# Minibinder mutations against ribosomal protein L7ae

The target is 50S ribosomal protein L7ae from Bacillota.

Target sequence: MVNKILSLLGLARRAGKTVLGFDSTCAAMEKGRIRLVIMAGDTAVNTRKKMEKNCRRHNVPFYYLANREELGRAIGKKAQVVLGLPTHGLTGLIMKELTAYARAGGVAQRVPCEDDKK

Starting binder sequence: SDEDEEASRLIQELVILIDDEIEDEDEAERLLEQILNIVESFGDNPELLIRLLRKFLRRLKRRVRRRKRRRRQ

The predicted pose of the binder on its target:
Amino acid sequence: MVNKILSLLGLARRAGKTVLGFDSTCAAMEKGRIRLVIMAGDTAVNTRKKMEKNCRRHNVPFYYLANREELGRAIGKKAQVVLGLPTHGLTGLIMKELTAYARAGGVAQRVPCEDDKK
Amino acid sequence: SDEDEEASRLIQELVILIDDEIEDEDEAERLLEQILNIVESFGDNPELLIRLLRKFLRRLKRRVRRRKRRRRQ
């Protein structure tokens, strides 16, 4: 399950559908270009808090996945802490797999208000 | 390398085509999973990978064209 998600991230990278790193992801998010954020599970606490605040402000769901070395390897780099993914069908598939992973006992992150009927 | 760039270009073109033309989400997901399987299975053989991706792209374009003709009729 984690391996499939990591493989899909590699496909997204090859398709030119990734934004790499904290500053670039935040800039793209301000422009409304980010649908999903993935962070390494070993991200420093201050970096996590800043990214979570920004994601909540812009109603962008975020998930913790793997560690920085595993995320980096998935996208052809030595390490990666933050990935941003744009609105796209491939991102939708990645989100579906993340939701299933979270339900199976992974660390669940709240998906901001996609389904706020109230 | 040139082969890595070509494979990436083909993947990008496939992903864009699916996003633009495949309305059924389940079908789009199956197609993306098929592309993933090709890339994972043949990543160590770039020449074969490129051939398979090109074949997949041709087949998908033909499928999309047939659906557009059927809708217009």

All complexes here are modeled, and the binding outcomes drawn from them are predictions, not measurements.

## 1. S8->E and D19->T

The S8->E, D19->T mutant falls far short of the starting binder in predicted binding. Originally, binder S8 grazes target R14, while D19 rests on target H88 and hydrogen-bonds to the G89 backbone. The mutant cannot be placed reliably, so neither mutation can be singled out.

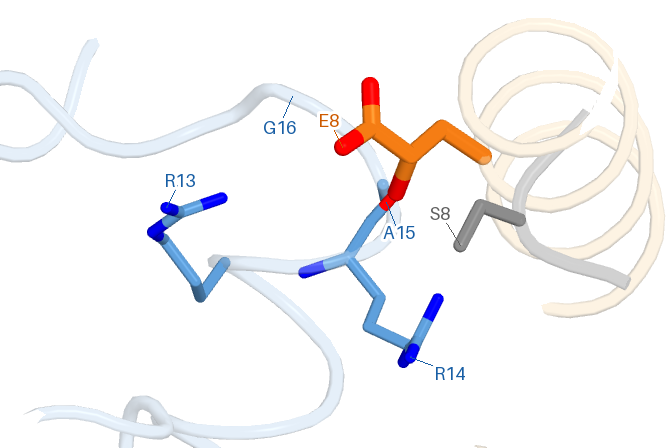
S8->E near target R14 and A15, with the old side chain gray, the new one orange and target residues blue. Dashes in these pictures mark polar contacts in a single prediction; the text counts only contacts that most of the models share.

## 2. D19->S and E40->Q

Following D19->S and E40->Q, the binder is predicted to bind less tightly. Q40 gains a hydrogen bond to target S7, but the shorter S19 scarcely reaches target H88 and loses the bond to G89. That loss may outweigh the gain.

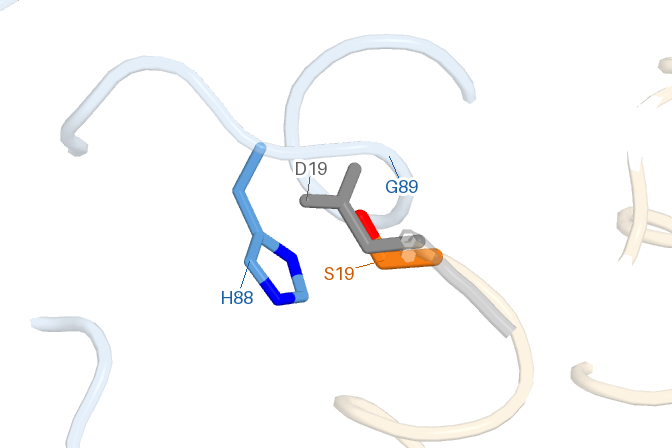
D19->S beside target H88 and G89.

## 3. Q12->A and E29->F

Computed affinity following Q12->A and E29->F turns out much higher. Binder position 29 trades its salt bridge with target K96 for a ring lying across G92, L93 and K96, whose nonpolar surfaces plausibly suit phenylalanine. A12 keeps the contact with target A15, and binder S8 gains a hydrogen bond to target R14. This mutant becomes the current lead.

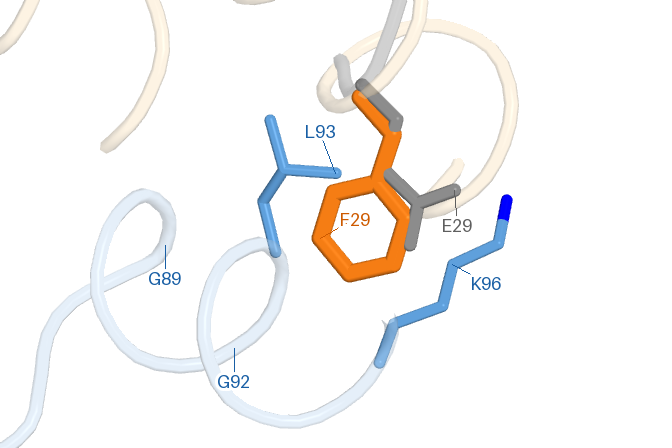
E29->F against target G92, L93 and K96.

## 4. E33->H and I35->L

The E33->H, I35->L mutant's modeled grip is looser than the current lead's. In the binder's second helix, H33 touches target K4 and L93 but lacks glutamate's salt bridge to K4. L35 meets target L11 as isoleucine does, making histidine the likelier cause.

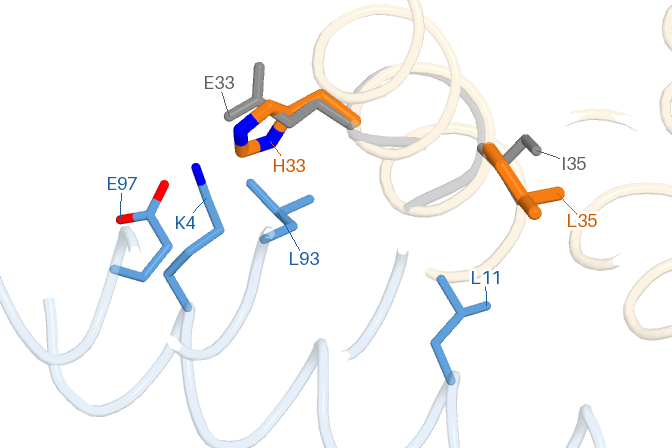
E33->H and I35->L with target K4, L11, L93 and E97.

## 5. L36->D and V39->F

The L36->D, V39->F mutant greatly underperforms the current lead in predicted binding, with no dependable placement. In the lead, L36 sits against target K4, S7 and L8, and V39 brushes target L11 and R14. Burying a charge beside leucine is probably costly, and the larger F39 may add crowding.

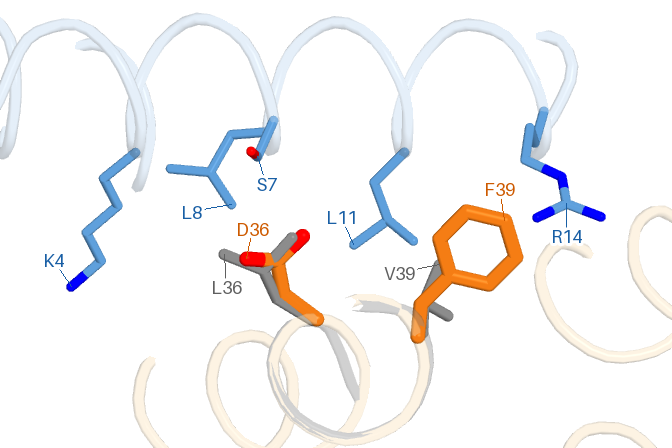
L36->D and V39->F laid onto the lead's pose, near target K4, S7, L8, L11 and R14.

## 6. I11->E and A12->W

After I11->E and A12->W, the binder is expected to bind far less tightly. In the lead's first helix, I11 covers target L11, R14 and A15, and A12 also meets target A15. The mutant's position is uncertain, but a charge on this patch and a bulky ring beside it could both interfere.

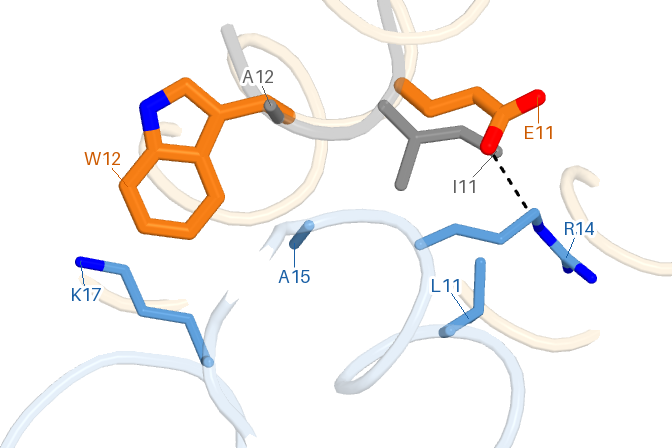
I11->E and A12->W near target L11, R14, A15 and K17.

## 7. S8->D and I35->L

Predicted affinity following S8->D and I35->L comes out higher. D8 lies against target R14 and replaces serine's hydrogen bond with a salt bridge, the likeliest source of the gain. L35 stays on target L11, while binder E33 loses touch with target L93. Both mutations join the current lead.

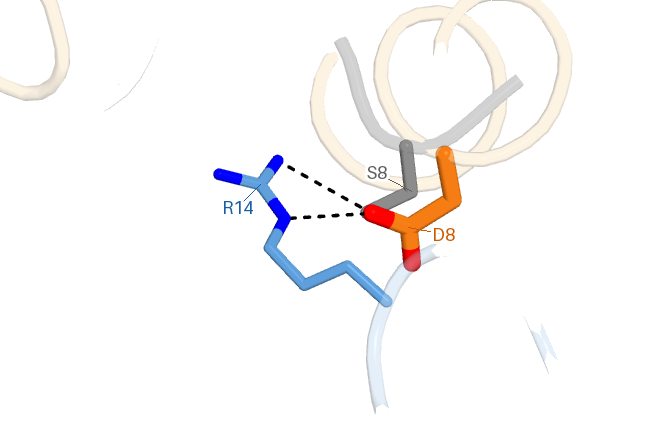
S8->D beside target R14.

## 8. D8->N and E33->A

With D8->N and E33->A, the computed grip is much looser. N8 hydrogen-bonds to target R14 but has no charge to pair with it, and A33 loses target K4 altogether. Binder L32 also slips off target L93. Removing both salt bridges together probably explains the drop.

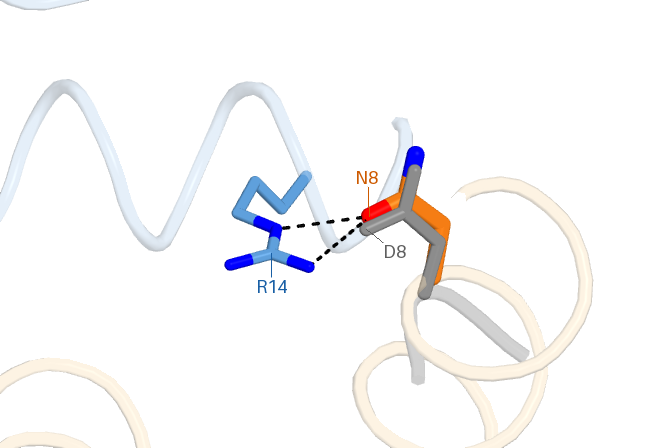
D8->N beside target R14.

## 9. V15->A and V39->I

The V15->A, V39->I mutant trails the current lead badly in modeled binding and finds no convincing orientation. The lead's V15 contacts target A15 and L90, and its V39 contacts target L11. Alanine may leave a hollow, or isoleucine may fit poorly.

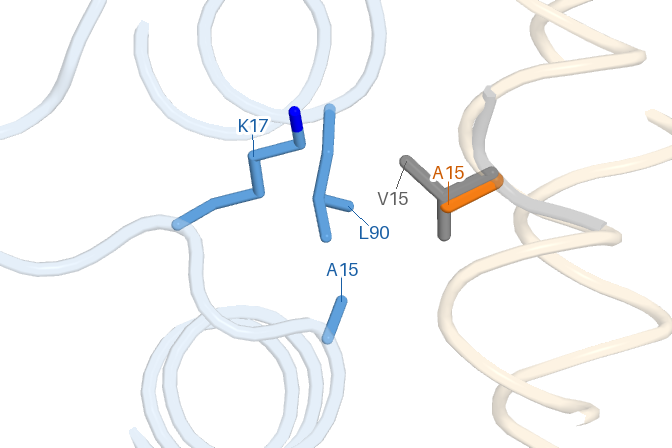
V15->A laid onto the lead's pose, near target A15, K17 and L90.

## 10. I16->D and L32->Y

Following I16->D and L32->Y, the binder is predicted to bind more tightly. Where I16 only skims target K17, D16 forms a salt bridge with it and a hydrogen bond to target H88. Y32 retains target L90 and L93, extends to H88 and G89, and hydrogen-bonds to the L90 backbone. Binder V15 also gains contact with target K17. Either mutation could contribute, and both enter the current lead.

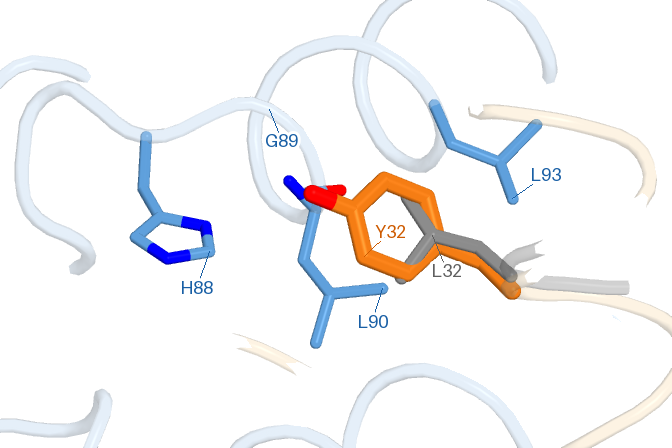
L32->Y among target H88, G89, L90 and L93.

## 11. D8->N and E33->D

Computed affinity after D8->N and E33->D turns out far lower, and no trustworthy complex emerges. N8 removes the charge facing target R14, while the shorter D33 may struggle to reach target K4.

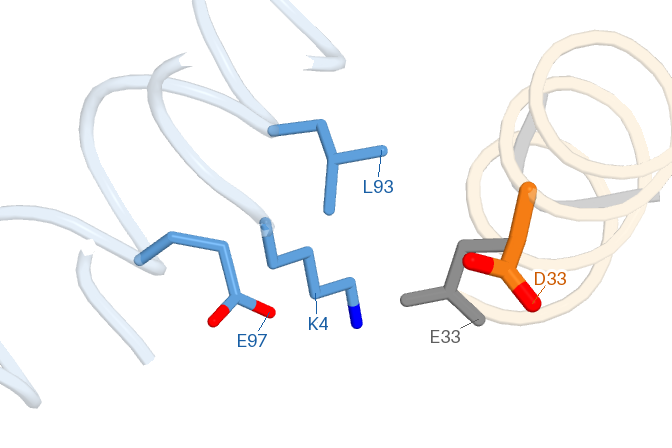
E33->D laid onto the lead's pose, near target K4, L93 and E97.

## 12. A12->Q and F29->L

The A12->Q, F29->L mutant's predicted grip is looser. L29 keeps target L93 but gives up G92 and K96, whereas Q12 still touches target A15. This suggests that the broad ring matters, although positions 12 and 29 again change together.

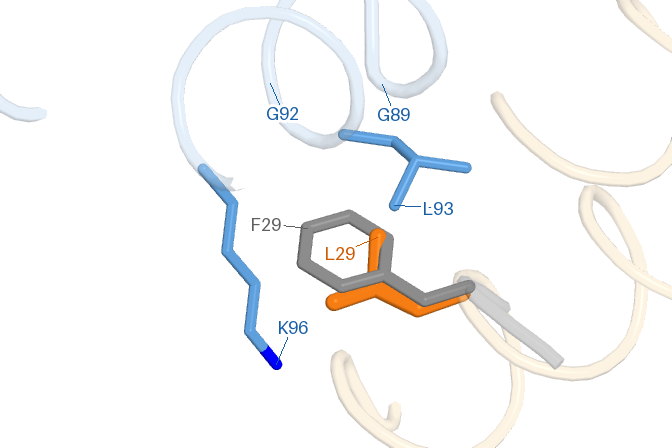
F29->L near target G92, L93 and K96.

## 13. D4->V and D19->E

The D4->V, D19->E mutant roughly parallels the current lead in computed binding. Binder position 4 hardly reaches target R14 either way, and E19 preserves the contacts with target H88 and G89. Binder Y32 loses target L93 and its bond to L90, perhaps offset by binder E33 and E40 settling against target L93 and S7, respectively. Neither mutation is kept.

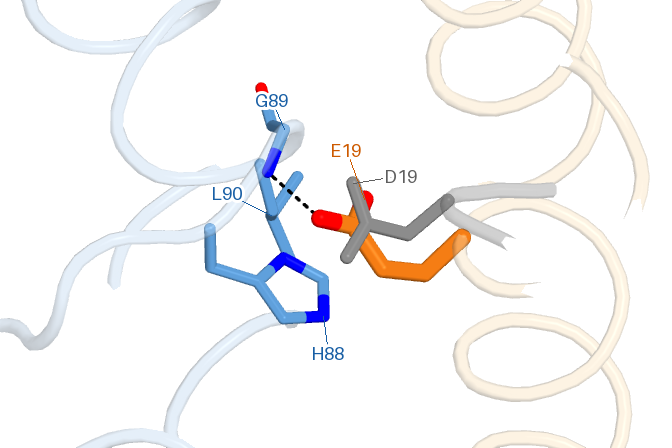
D19->E beside target H88, G89 and L90.

## 14. D4->G and D8->L

After D4->G and D8->L, the binder is expected to bind much less tightly. L8 still leans on target R14 but cannot form a salt bridge, again pointing to the value of an acid here. G4 loses only a marginal contact, though glycine may also destabilize the helix.

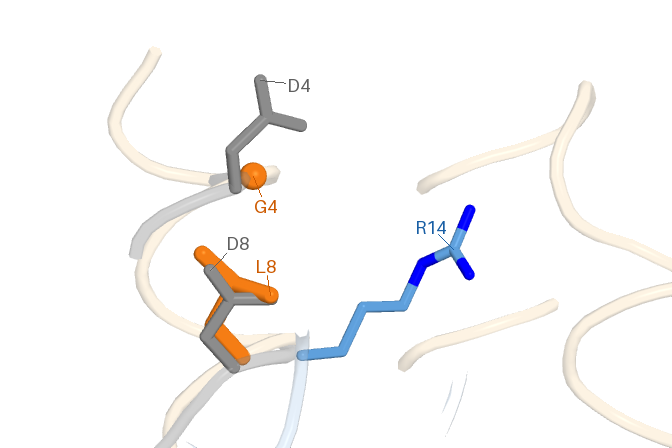
D4->G and D8->L near target R14.

## 15. L35->N and L36->I

Modeled affinity following L35->N and L36->I is far lower. N35 still meets target L11, and I36 meets target S7, L8 and L11, but contacts shift elsewhere. For example, binder V15 exchanges target K17 for L11, and binder F29 exchanges target G92 for K4. A polar amide on leucine, or isoleucine's different branching, may disturb how the helices sit.

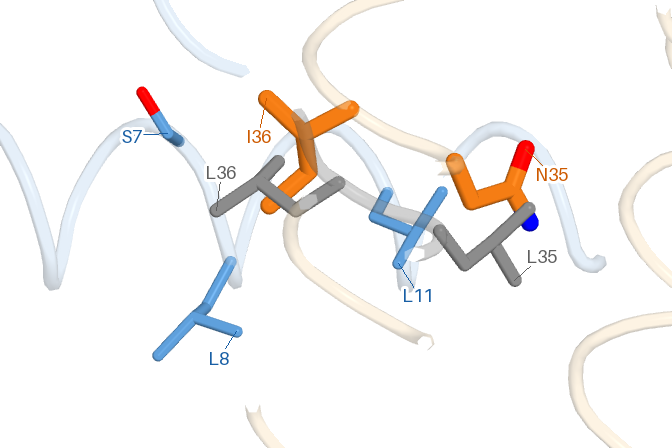
L35->N and L36->I against target S7, L8 and L11.

## 16. A7->S and L36->M

With A7->S and L36->M, the predicted grip is about the same. Binder S7 adds a hydrogen bond to target R14. M36 keeps target S7 and L8 while swapping L11 for K4, suggesting that another flexible hydrophobic side chain can serve here. The current lead is retained.

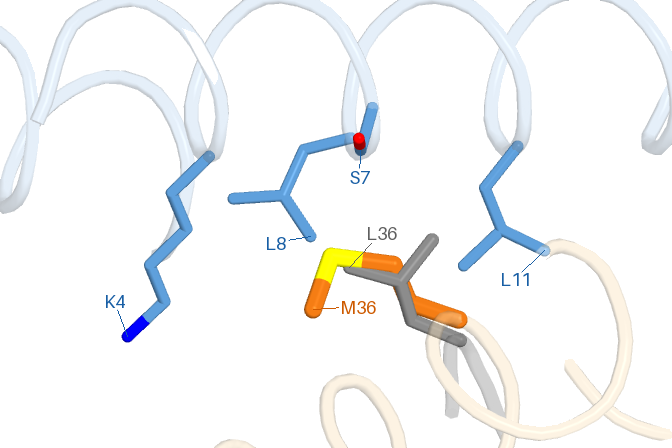
L36->M with target K4, S7, L8 and L11.

## 17. A12->R and Y32->F

The A12->R, Y32->F mutant greatly underperforms the current lead in predicted binding, and its docking is unresolved. F32 lacks the hydroxyl that presumably bonds to the target L90 backbone, while R12 brings bulk and positive charge near target R14 and K17. Either could be responsible.

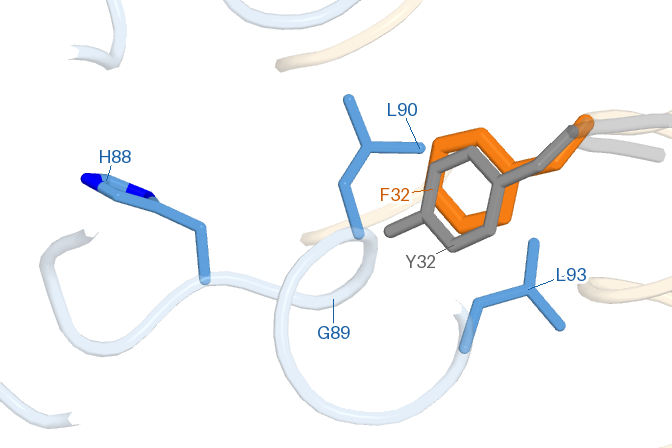
Y32->F near target H88, G89, L90 and L93.

## 18. V15->E and Y32->E

Following V15->E and Y32->E, the binder is modeled to bind less tightly. E15 gains a backbone hydrogen bond with target H88 but leaves K17. E32 retains target L90 and L93 while losing H88, G89 and the bond to L90. Both acids now adjoin leucine, probably an unfavorable setting for charge.

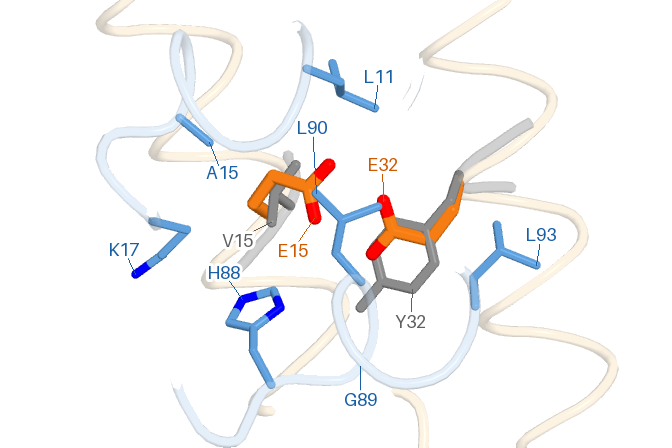
V15->E and Y32->E among target A15, K17, H88, G89, L90 and L93.

## 19. E33->W and E40->Q

Predicted affinity following E33->W and E40->Q turns out essentially unchanged. W33 gives up the salt bridge but spreads over target K4, L8, L93 and E97. Wider packing and relief of repulsion from target E97 may compensate. Q40 keeps the hydrogen bond to target S7. Neither mutation is carried forward.

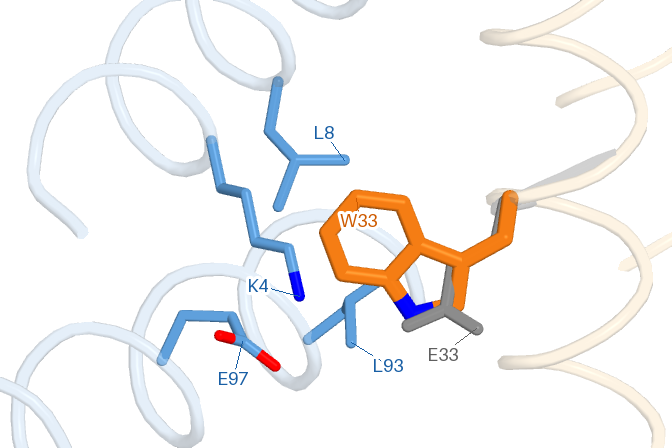
E33->W against target K4, L8, L93 and E97.

## The resulting design

The best design is mutant 10, which carries S8->D, Q12->A, I16->D, E29->F, L32->Y and I35->L and is predicted to bind far better than the start.

Final sequence: SDEDEEADRLIAELVDLIDDEIEDEDEAFRLYEQLLNIVESFGDNPELLIRLLRKFLRRLKRRVRRRKRRRRQ

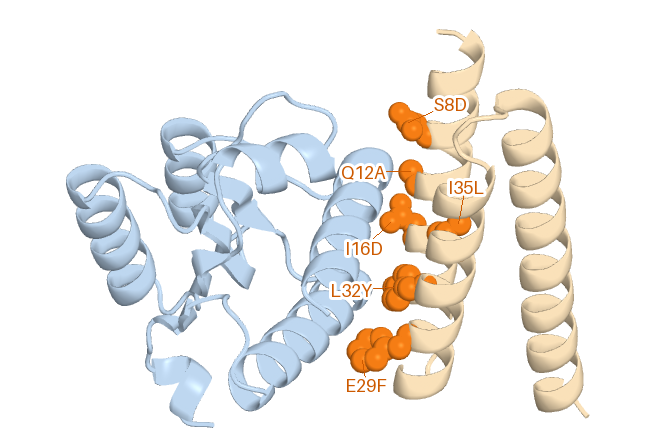
The final complex, with the target pale blue, the binder pale orange and side chains that differ from the start as orange spheres.

## What this target wants from a binder

The predictions favor a hydrophobic center, with binder I11, A12, V15, L35 and L36 covering target L8, L11, A15 and L90. They also favor aromatic rings at binder positions 29 and 32, lying along target H88 to K96, with tyrosine at 32 offering a hydrogen bond to the target backbone.

Around this center, they favor acids at binder positions 8 and 16, facing target R14 and K17, and aspartate or glutamate at 19, facing the target G89 backbone. Binder position 33 appears to accept either glutamate's salt bridge or tryptophan's broad packing, and 36 tolerates methionine.

They disfavor charged or polar residues in the center, larger side chains at 12, smaller ones at 15, 19 or 29, and loss of the acid at 8. Because every mutation comes paired with another, these preferences for individual positions remain inferences.